Researcher: The target is a bacterial GNAT family N-acetyltransferase.

Target sequence: MHTDPAIAIHLDDAQQVAEATDLIARFGEDAPVEAAIRAGRMRDIGNVVHFCRWRQTGRLVALLVADTAVGTVH

Starting minibinder sequence: SERERELLAQMRALIEELKRLRREHPRNPATTIAAIDEAEYLVAMAKTEEDQEVAVKEIQELLAYVKAVLAKKEREEAASGGGAN

Backbone model:
Amino acid sequence: MHTDPAIAIHLDDAQQVAEATDLIARFGEDAPVEAAIRAGRMRDIGNVVHFCRWRQTGRLVALLVADTAVGTVH
Amino acid sequence: SERERELLAQMRALIEELKRLRREHPRNPATTIAAIDEAEYLVAMAKTEEDQEVAVKEIQELLAYVKAVLAKKEREEAASGGGAN
Repeated sequence: MHTDPAIAIHLDDAQQVAEATDLIARFGEDAPVEAAIRAGRMRDIGNVVHFCRWRQTGRLVALLVADTAVGTVH
Repeated sequence: SERERELLAQMRALIEELKRLRREHPRNPATTIAAIDEAEYLVAMAKTEEDQEVAVKEIQELLAYVKAVLAKKEREEAASGGGAN
């Protein structure tokens, strides 16, 4: 299976939130680290588009974790 | 190309705005510093106009994210301090 570049680039805010939520469900407290690892892999191969996507996902993961923990973002 | 020139100029303008936010909000520098570093990387590594278009959107999102973080800190200060003016 391979990722469609158009899908990986940027669909919309709702799609990115869903992806970040899935990462949290799968990796729990390690979700930020997992996003960083995936971003690093894209950086290593020079894939700017997928690097940006994983960096965006990582930021959303950080926001969602803070919000679900204590609502500190509020 | 002309489009490439315009995209690069836009990215640099966004980076300058990030640098301004860092100077204006020294109490929360880490998020802004990371955003500047990532934006500088994108300017250096975006090779095609398509990559540059993606990079511009990413830097715009970084700027919006930094502004949201800074706005949250300002709300927290206002809530604890009773507001300004």

Modeller: Every structure and outcome here is a computed prediction, with nothing measured at the bench.

Researcher: The first round is Y41F, in the binder's second helix. What does the tyrosine touch, and does its hydroxyl matter?

Modeller: The starting design has no reliable placement on the target, so Y41 has no contacts to describe. The mutation is predicted to be neutral. The F41 variant is not reliably placed either, which leaves the hydroxyl's role open. The starting design remains the template, the best design so far, on which the next mutation is made.

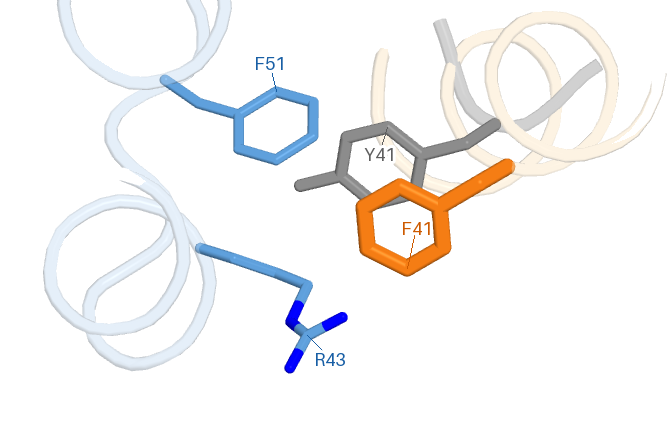
Binder mutation Y41F is shown near target R43 and F51, with the old side chain in gray, the new one in orange and target residues in blue. In every panel, a dashed line is a polar contact in that particular model; the discussion ignores those that don't recur across predictions.

Researcher: What about K72I, in the binder's third helix?

Modeller: K72 likewise has no partner that can be assigned. Exchanging its positive charge for a branched hydrocarbon leaves the design about level by the score. The docking stays uncertain, and the template is unchanged.

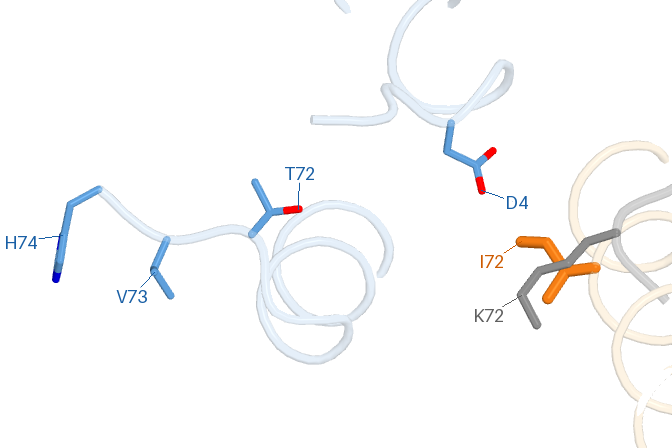
Binder mutation K72I is shown with target D4, T72, V73 and H74.

Researcher: E61N, in the same helix, replaces an acid with a shorter, neutral amide. How does it fare?

Modeller: The contacts of E61 are also undefined. This mutation is favored by the calculation and enters the template. The binder now takes a definite position, with N61 hydrogen bonding to target R59. The shorter amide may suit the space beside that arginine, though there is no earlier interface to compare it with.

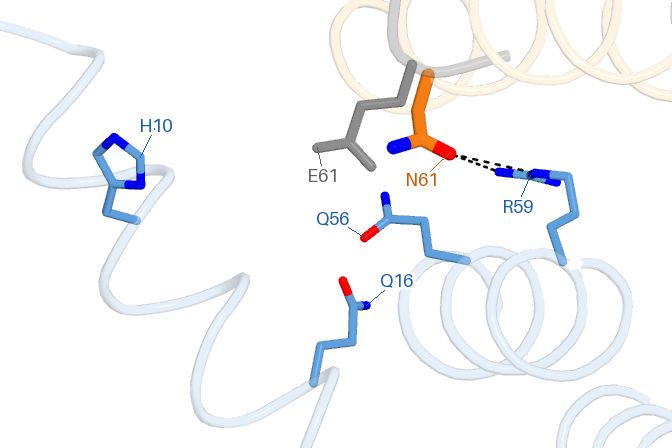
Binder mutation E61N appears among target H10, Q16, Q56 and R59.

Researcher: Next is L42M, in the second helix. What does the leucine do?

Modeller: It rests against target F51 and C52, a hydrophobic patch. With methionine, the design is expected to be a much weaker binder. It no longer docks convincingly, perhaps because a flexible, unbranched chain fits this patch less snugly than leucine does. L42 stays.

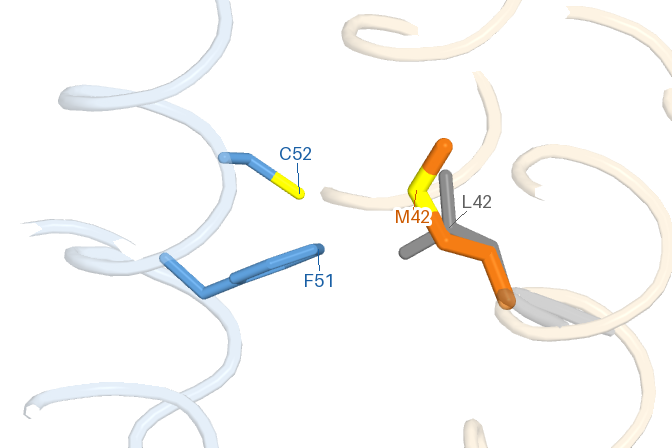
Binder mutation L42M is overlaid on the template's pose beside target F51 and C52.

Researcher: And V54I, which adds one carbon in the third helix?

Modeller: V54 lies against target V49 and C52. Isoleucine is inferior by the score, so valine is kept. The variant's placement is too uncertain to give new contacts, but the result suggests little spare room at this nonpolar contact.

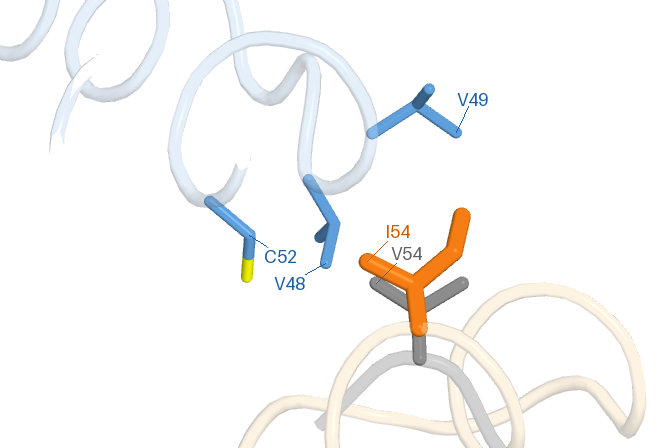
Binder mutation V54I is drawn with target V48, V49 and C52.

Researcher: What happens when E58G removes a side chain from the third helix?

Modeller: E58 touches target C52, hydrogen bonds to target Q56 and forms a salt bridge with target R59. The mutation is predicted to be deleterious and is dropped. No dependable binding arrangement remains. Glycine offers no side chain to these partners and tends to loosen helices, and either effect could contribute.

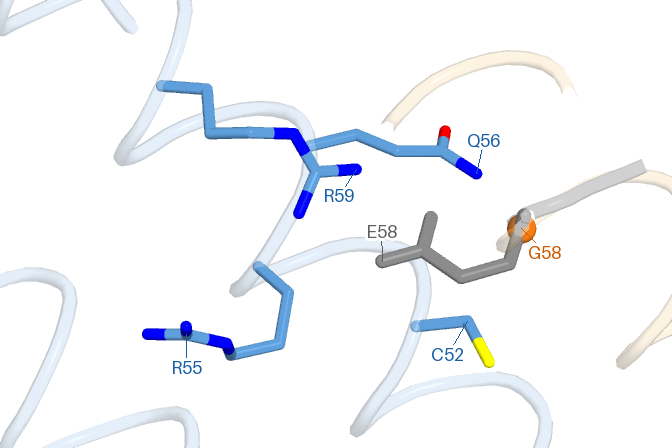
Binder mutation E58G is laid onto the template's pose near target C52, R55, Q56 and R59.

Researcher: Y65H exchanges one ring for another farther along that helix. What is the effect?

Modeller: The tyrosine leans on target R59 and L63. Histidine is strongly disfavored by the calculation, and Y65 is retained. The variant has no settled position on the target. A smaller, more polar ring probably covers the leucine and the arginine's hydrocarbon stem less well.

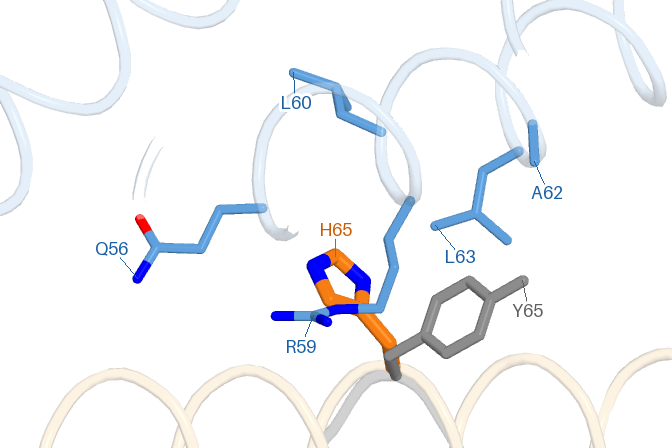
Binder mutation Y65H is superimposed on the template's pose, with target R59, A62 and L63 among its neighbors.

Researcher: This round returns to binder position 72 with K72H. Does the lysine have a partner in the current template?

Modeller: It makes no consistent contact with the target. Histidine is inferior by the score, so the lysine stays. The docking becomes unreliable, which the contacts do not explain.

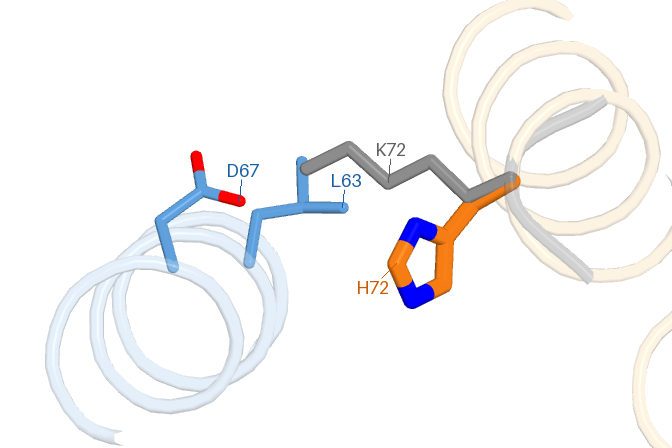
Binder mutation K72H is overlaid on the template's pose near target L63 and D67.

Researcher: What does N61Y do?

Modeller: It replaces the asparagine that hydrogen bonds to target R59. The variant is expected to be a weaker binder, and N61 is kept. The tyrosine spreads over target I9, H10, Q56 and R59 and hydrogen bonds to H10, but the bond to R59 is gone. This position may prefer a compact polar group, even though a large ring reaches more of the target.

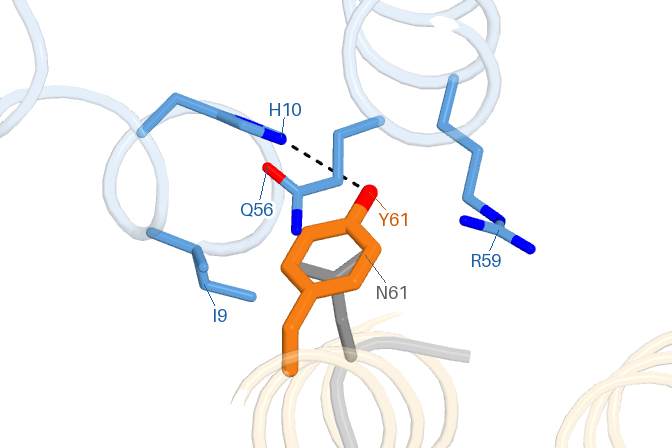
Binder mutation N61Y is shown with target I9, H10, Q56 and R59.

Researcher: E58Q keeps the side chain's length and removes its charge. How does that compare?

Modeller: The glutamate engages target C52, Q56 and R59, the last through its salt bridge. Glutamine is far inferior by the score and is not carried forward. The binder cannot be placed with confidence. Possibly an amide at this length gives up the ionic pairing without finding a good replacement, although that does not establish that a charge is required.

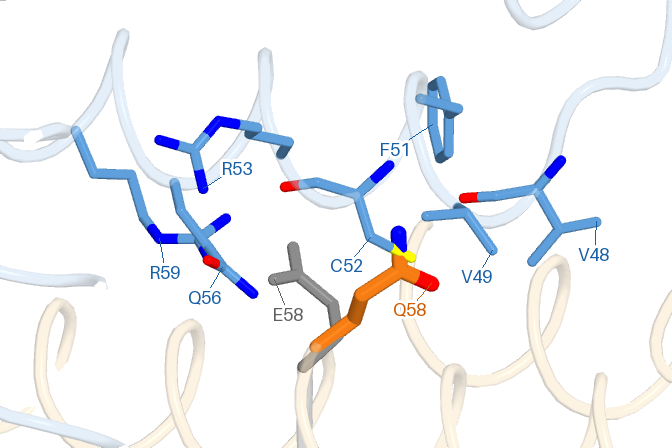
Binder mutation E58Q is laid onto the template's pose, with target residues including C52, Q56 and R59.

Researcher: What about L62M, in the binder's third helix?

Modeller: L62 sits against target R59. Methionine is disfavored by the calculation, so the template stands. M62 only grazes that arginine, while binder E38 loses its packing against target R55 and binder N61 loses its hydrogen bond to target R59. The longer chain may disturb the way these arginines meet their partners.

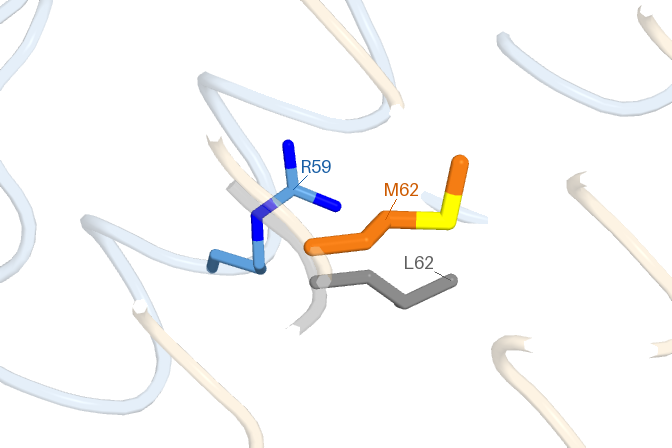
Binder mutation L62M is drawn beside target R59.

Researcher: And L62A, at the same position?

Modeller: This trims the leucine lying against target R59 down to a methyl group. It is predicted to be highly beneficial, and the template becomes E61N+L62A. Alanine itself hardly reaches R59, so direct contact is an unlikely source of the gain. More plausibly, a small residue leaves the arginine room to settle among the binder's polar groups. Alanine's preference for helices may help too.

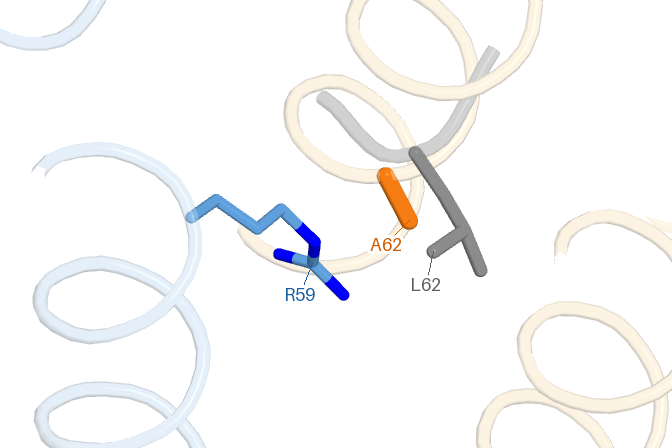
Binder mutation L62A is drawn beside target R59.

Researcher: V43M is in the binder's second helix. Is that valine part of the interface?

Modeller: It has no persistent contact with the target. The mutation is predicted to be deleterious, and V43 remains. Methionine finds no regular partner on the target either, so the interface offers no explanation.

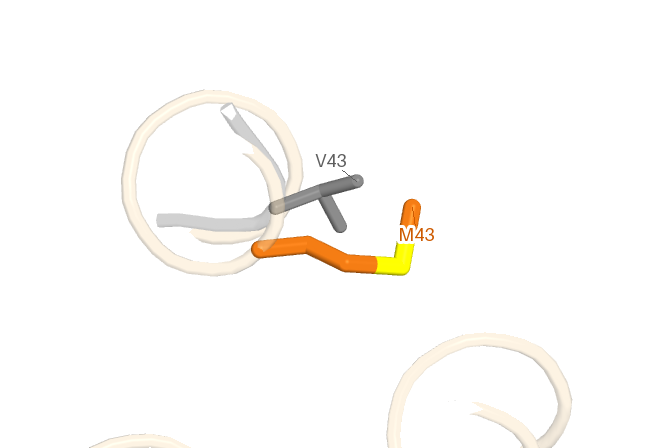
Binder mutation V43M is shown with no target residue close enough to draw.

Researcher: What follows from A62Y in the binder?

Modeller: The alanine just brushes target R59. With tyrosine, the design is expected to be a far weaker binder, so alanine is kept. The variant lacks a well-defined docking, and crowding around the arginine is a reasonable inference. Leucine, methionine and tyrosine all trail alanine here, which points to a need for space.

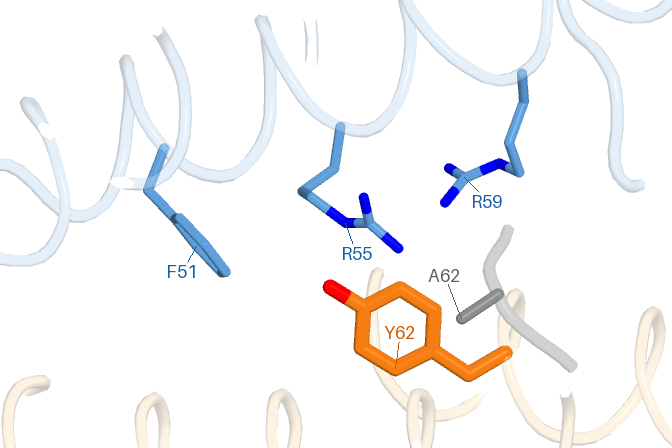
Binder mutation A62Y appears with target F51, R55 and R59.

Researcher: Y41W enlarges a ring in the second helix. What does Y41 touch at this stage?

Modeller: It lies against target R43 and F51 and hydrogen bonds to the backbone of R43. Tryptophan is predicted to be neutral, and the template keeps Y41. W41 covers both residues and also reaches target V48, but lacks the backbone bond. Elsewhere, binder E38 loses its salt bridge to target R59, and binder E58 and N61 lose their hydrogen bonds to target Q56 and R59, respectively. The added nonpolar contact may roughly offset these polar losses.

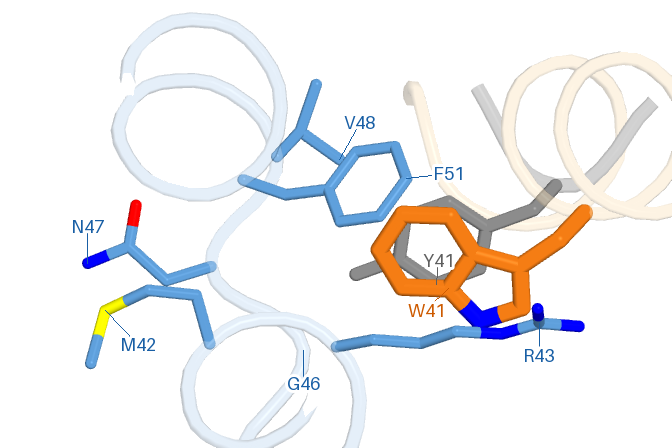
Binder mutation Y41W is shown with target residues including R43, V48 and F51.

Researcher: How does the neighboring L42F fare?

Modeller: L42 still occupies the patch formed by target F51 and C52. Phenylalanine is heavily disfavored by the calculation and is set aside. No trustworthy complex emerges, possibly because the rigid ring is too bulky. Together with the methionine result, this suggests that the patch selects for leucine's shape as well as its hydrophobicity.

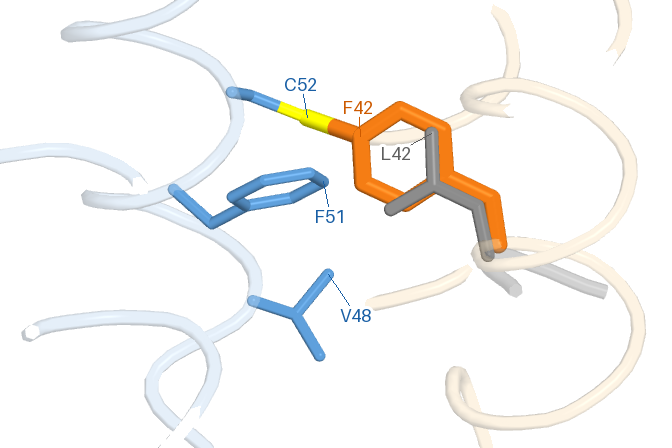
Binder mutation L42F is drawn with target V48, F51 and C52.

Researcher: What does the same ring do in E58F?

Modeller: It replaces the glutamate that touches target C52 and makes polar links to target Q56 and R59. The mutation is predicted to be severely deleterious, leaving the template as it is. F58 presses against target F51, C52, R55 and R59, but makes neither polar link, and binder N61 loses its hydrogen bond to R59. Broader packing apparently cannot make up for depriving that arginine of polar partners.

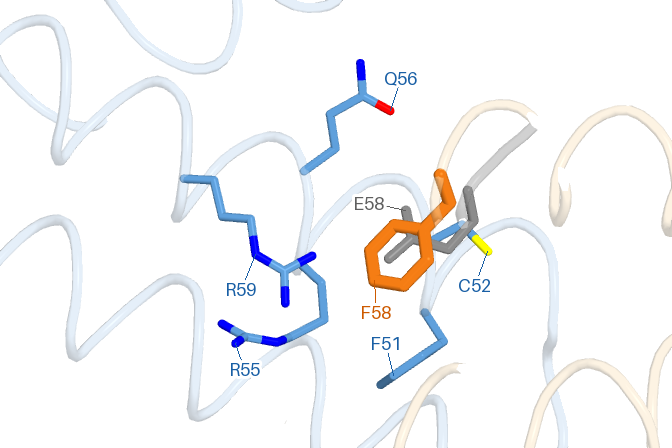
Binder mutation E58F appears among target F51, C52, R55, Q56 and R59.

Researcher: And E58N, which puts a short amide there?

Modeller: The starting point is again the glutamate's contact with target C52, hydrogen bond to Q56 and salt bridge with R59. Asparagine is superior by the score and joins the template. N58 keeps the C52 contact and hydrogen bonds to R59, including through a backbone interaction. Binder Y65 gains contact with target A62, while binder N61 loses hydrogen bonds to target H10 and R59.

A negative charge is therefore dispensable here. The contrast with glutamine suggests that the amide's reach matters, although glutamine is assessed with leucine at binder position 62 and asparagine with alanine, so length is not the only difference.

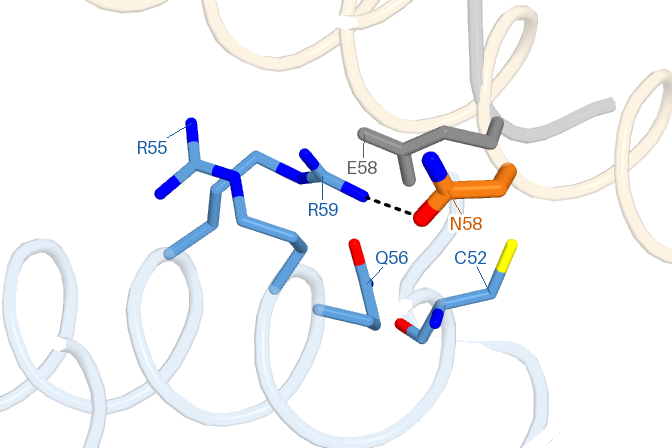
Binder mutation E58N is shown with target C52, R55, Q56 and R59.

Researcher: Which design ranks highest overall?

Modeller: It is E58N+E61N+L62A, which is expected to be a much stronger binder than the starting design and has a confidently predicted interface.

Final sequence: SERERELLAQMRALIEELKRLRREHPRNPATTIAAIDEAEYLVAMAKTEEDQEVAVKNIQNALAYVKAVLAKKEREEAASGGGAN

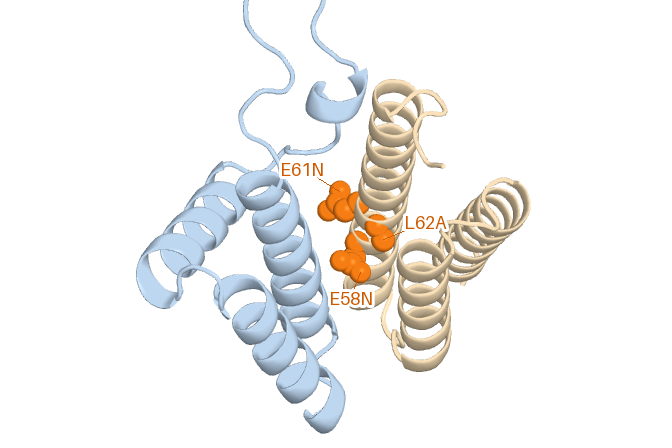
The whole final complex is shown with the target in pale blue, the binder in pale orange and the side chains that differ from the start as orange spheres.

Researcher: What does this target want from a binder?

Modeller: The predictions favor two binder helices laid against a mostly helical surface, with closely fitted nonpolar contacts. Binder L42 meets target F51 and C52, and binder V54 meets target V49 and C52. Larger aromatic rings suit binder position 41, where tyrosine or tryptophan covers target R43 and F51, and position 65, where tyrosine lies over target R59, A62 and L63.

Charged residues surround these contacts. Binder D37 pairs with target R43, binder E38 with target R55 and R59, and binder K57 with target D12, while binder D51 rests against target V48. None of these is varied, so their importance is inferred from the modelled structure alone.

Around target R59, the calculation prefers compact binder side chains: asparagine at 58 to hydrogen bond with it, asparagine at 61 against target Q56, and alanine at 62, probably to leave room. It disfavors aromatic rings at all three positions, glycine or glutamine at 58, and leucine or methionine at 62. Elsewhere on the binder, the predictions argue against methionine or phenylalanine at 42, isoleucine at 54 and histidine at 65, as well as V43M and K72H outside the contact surface. They favor side chains of fitting size and polarity over those that simply touch more of the target.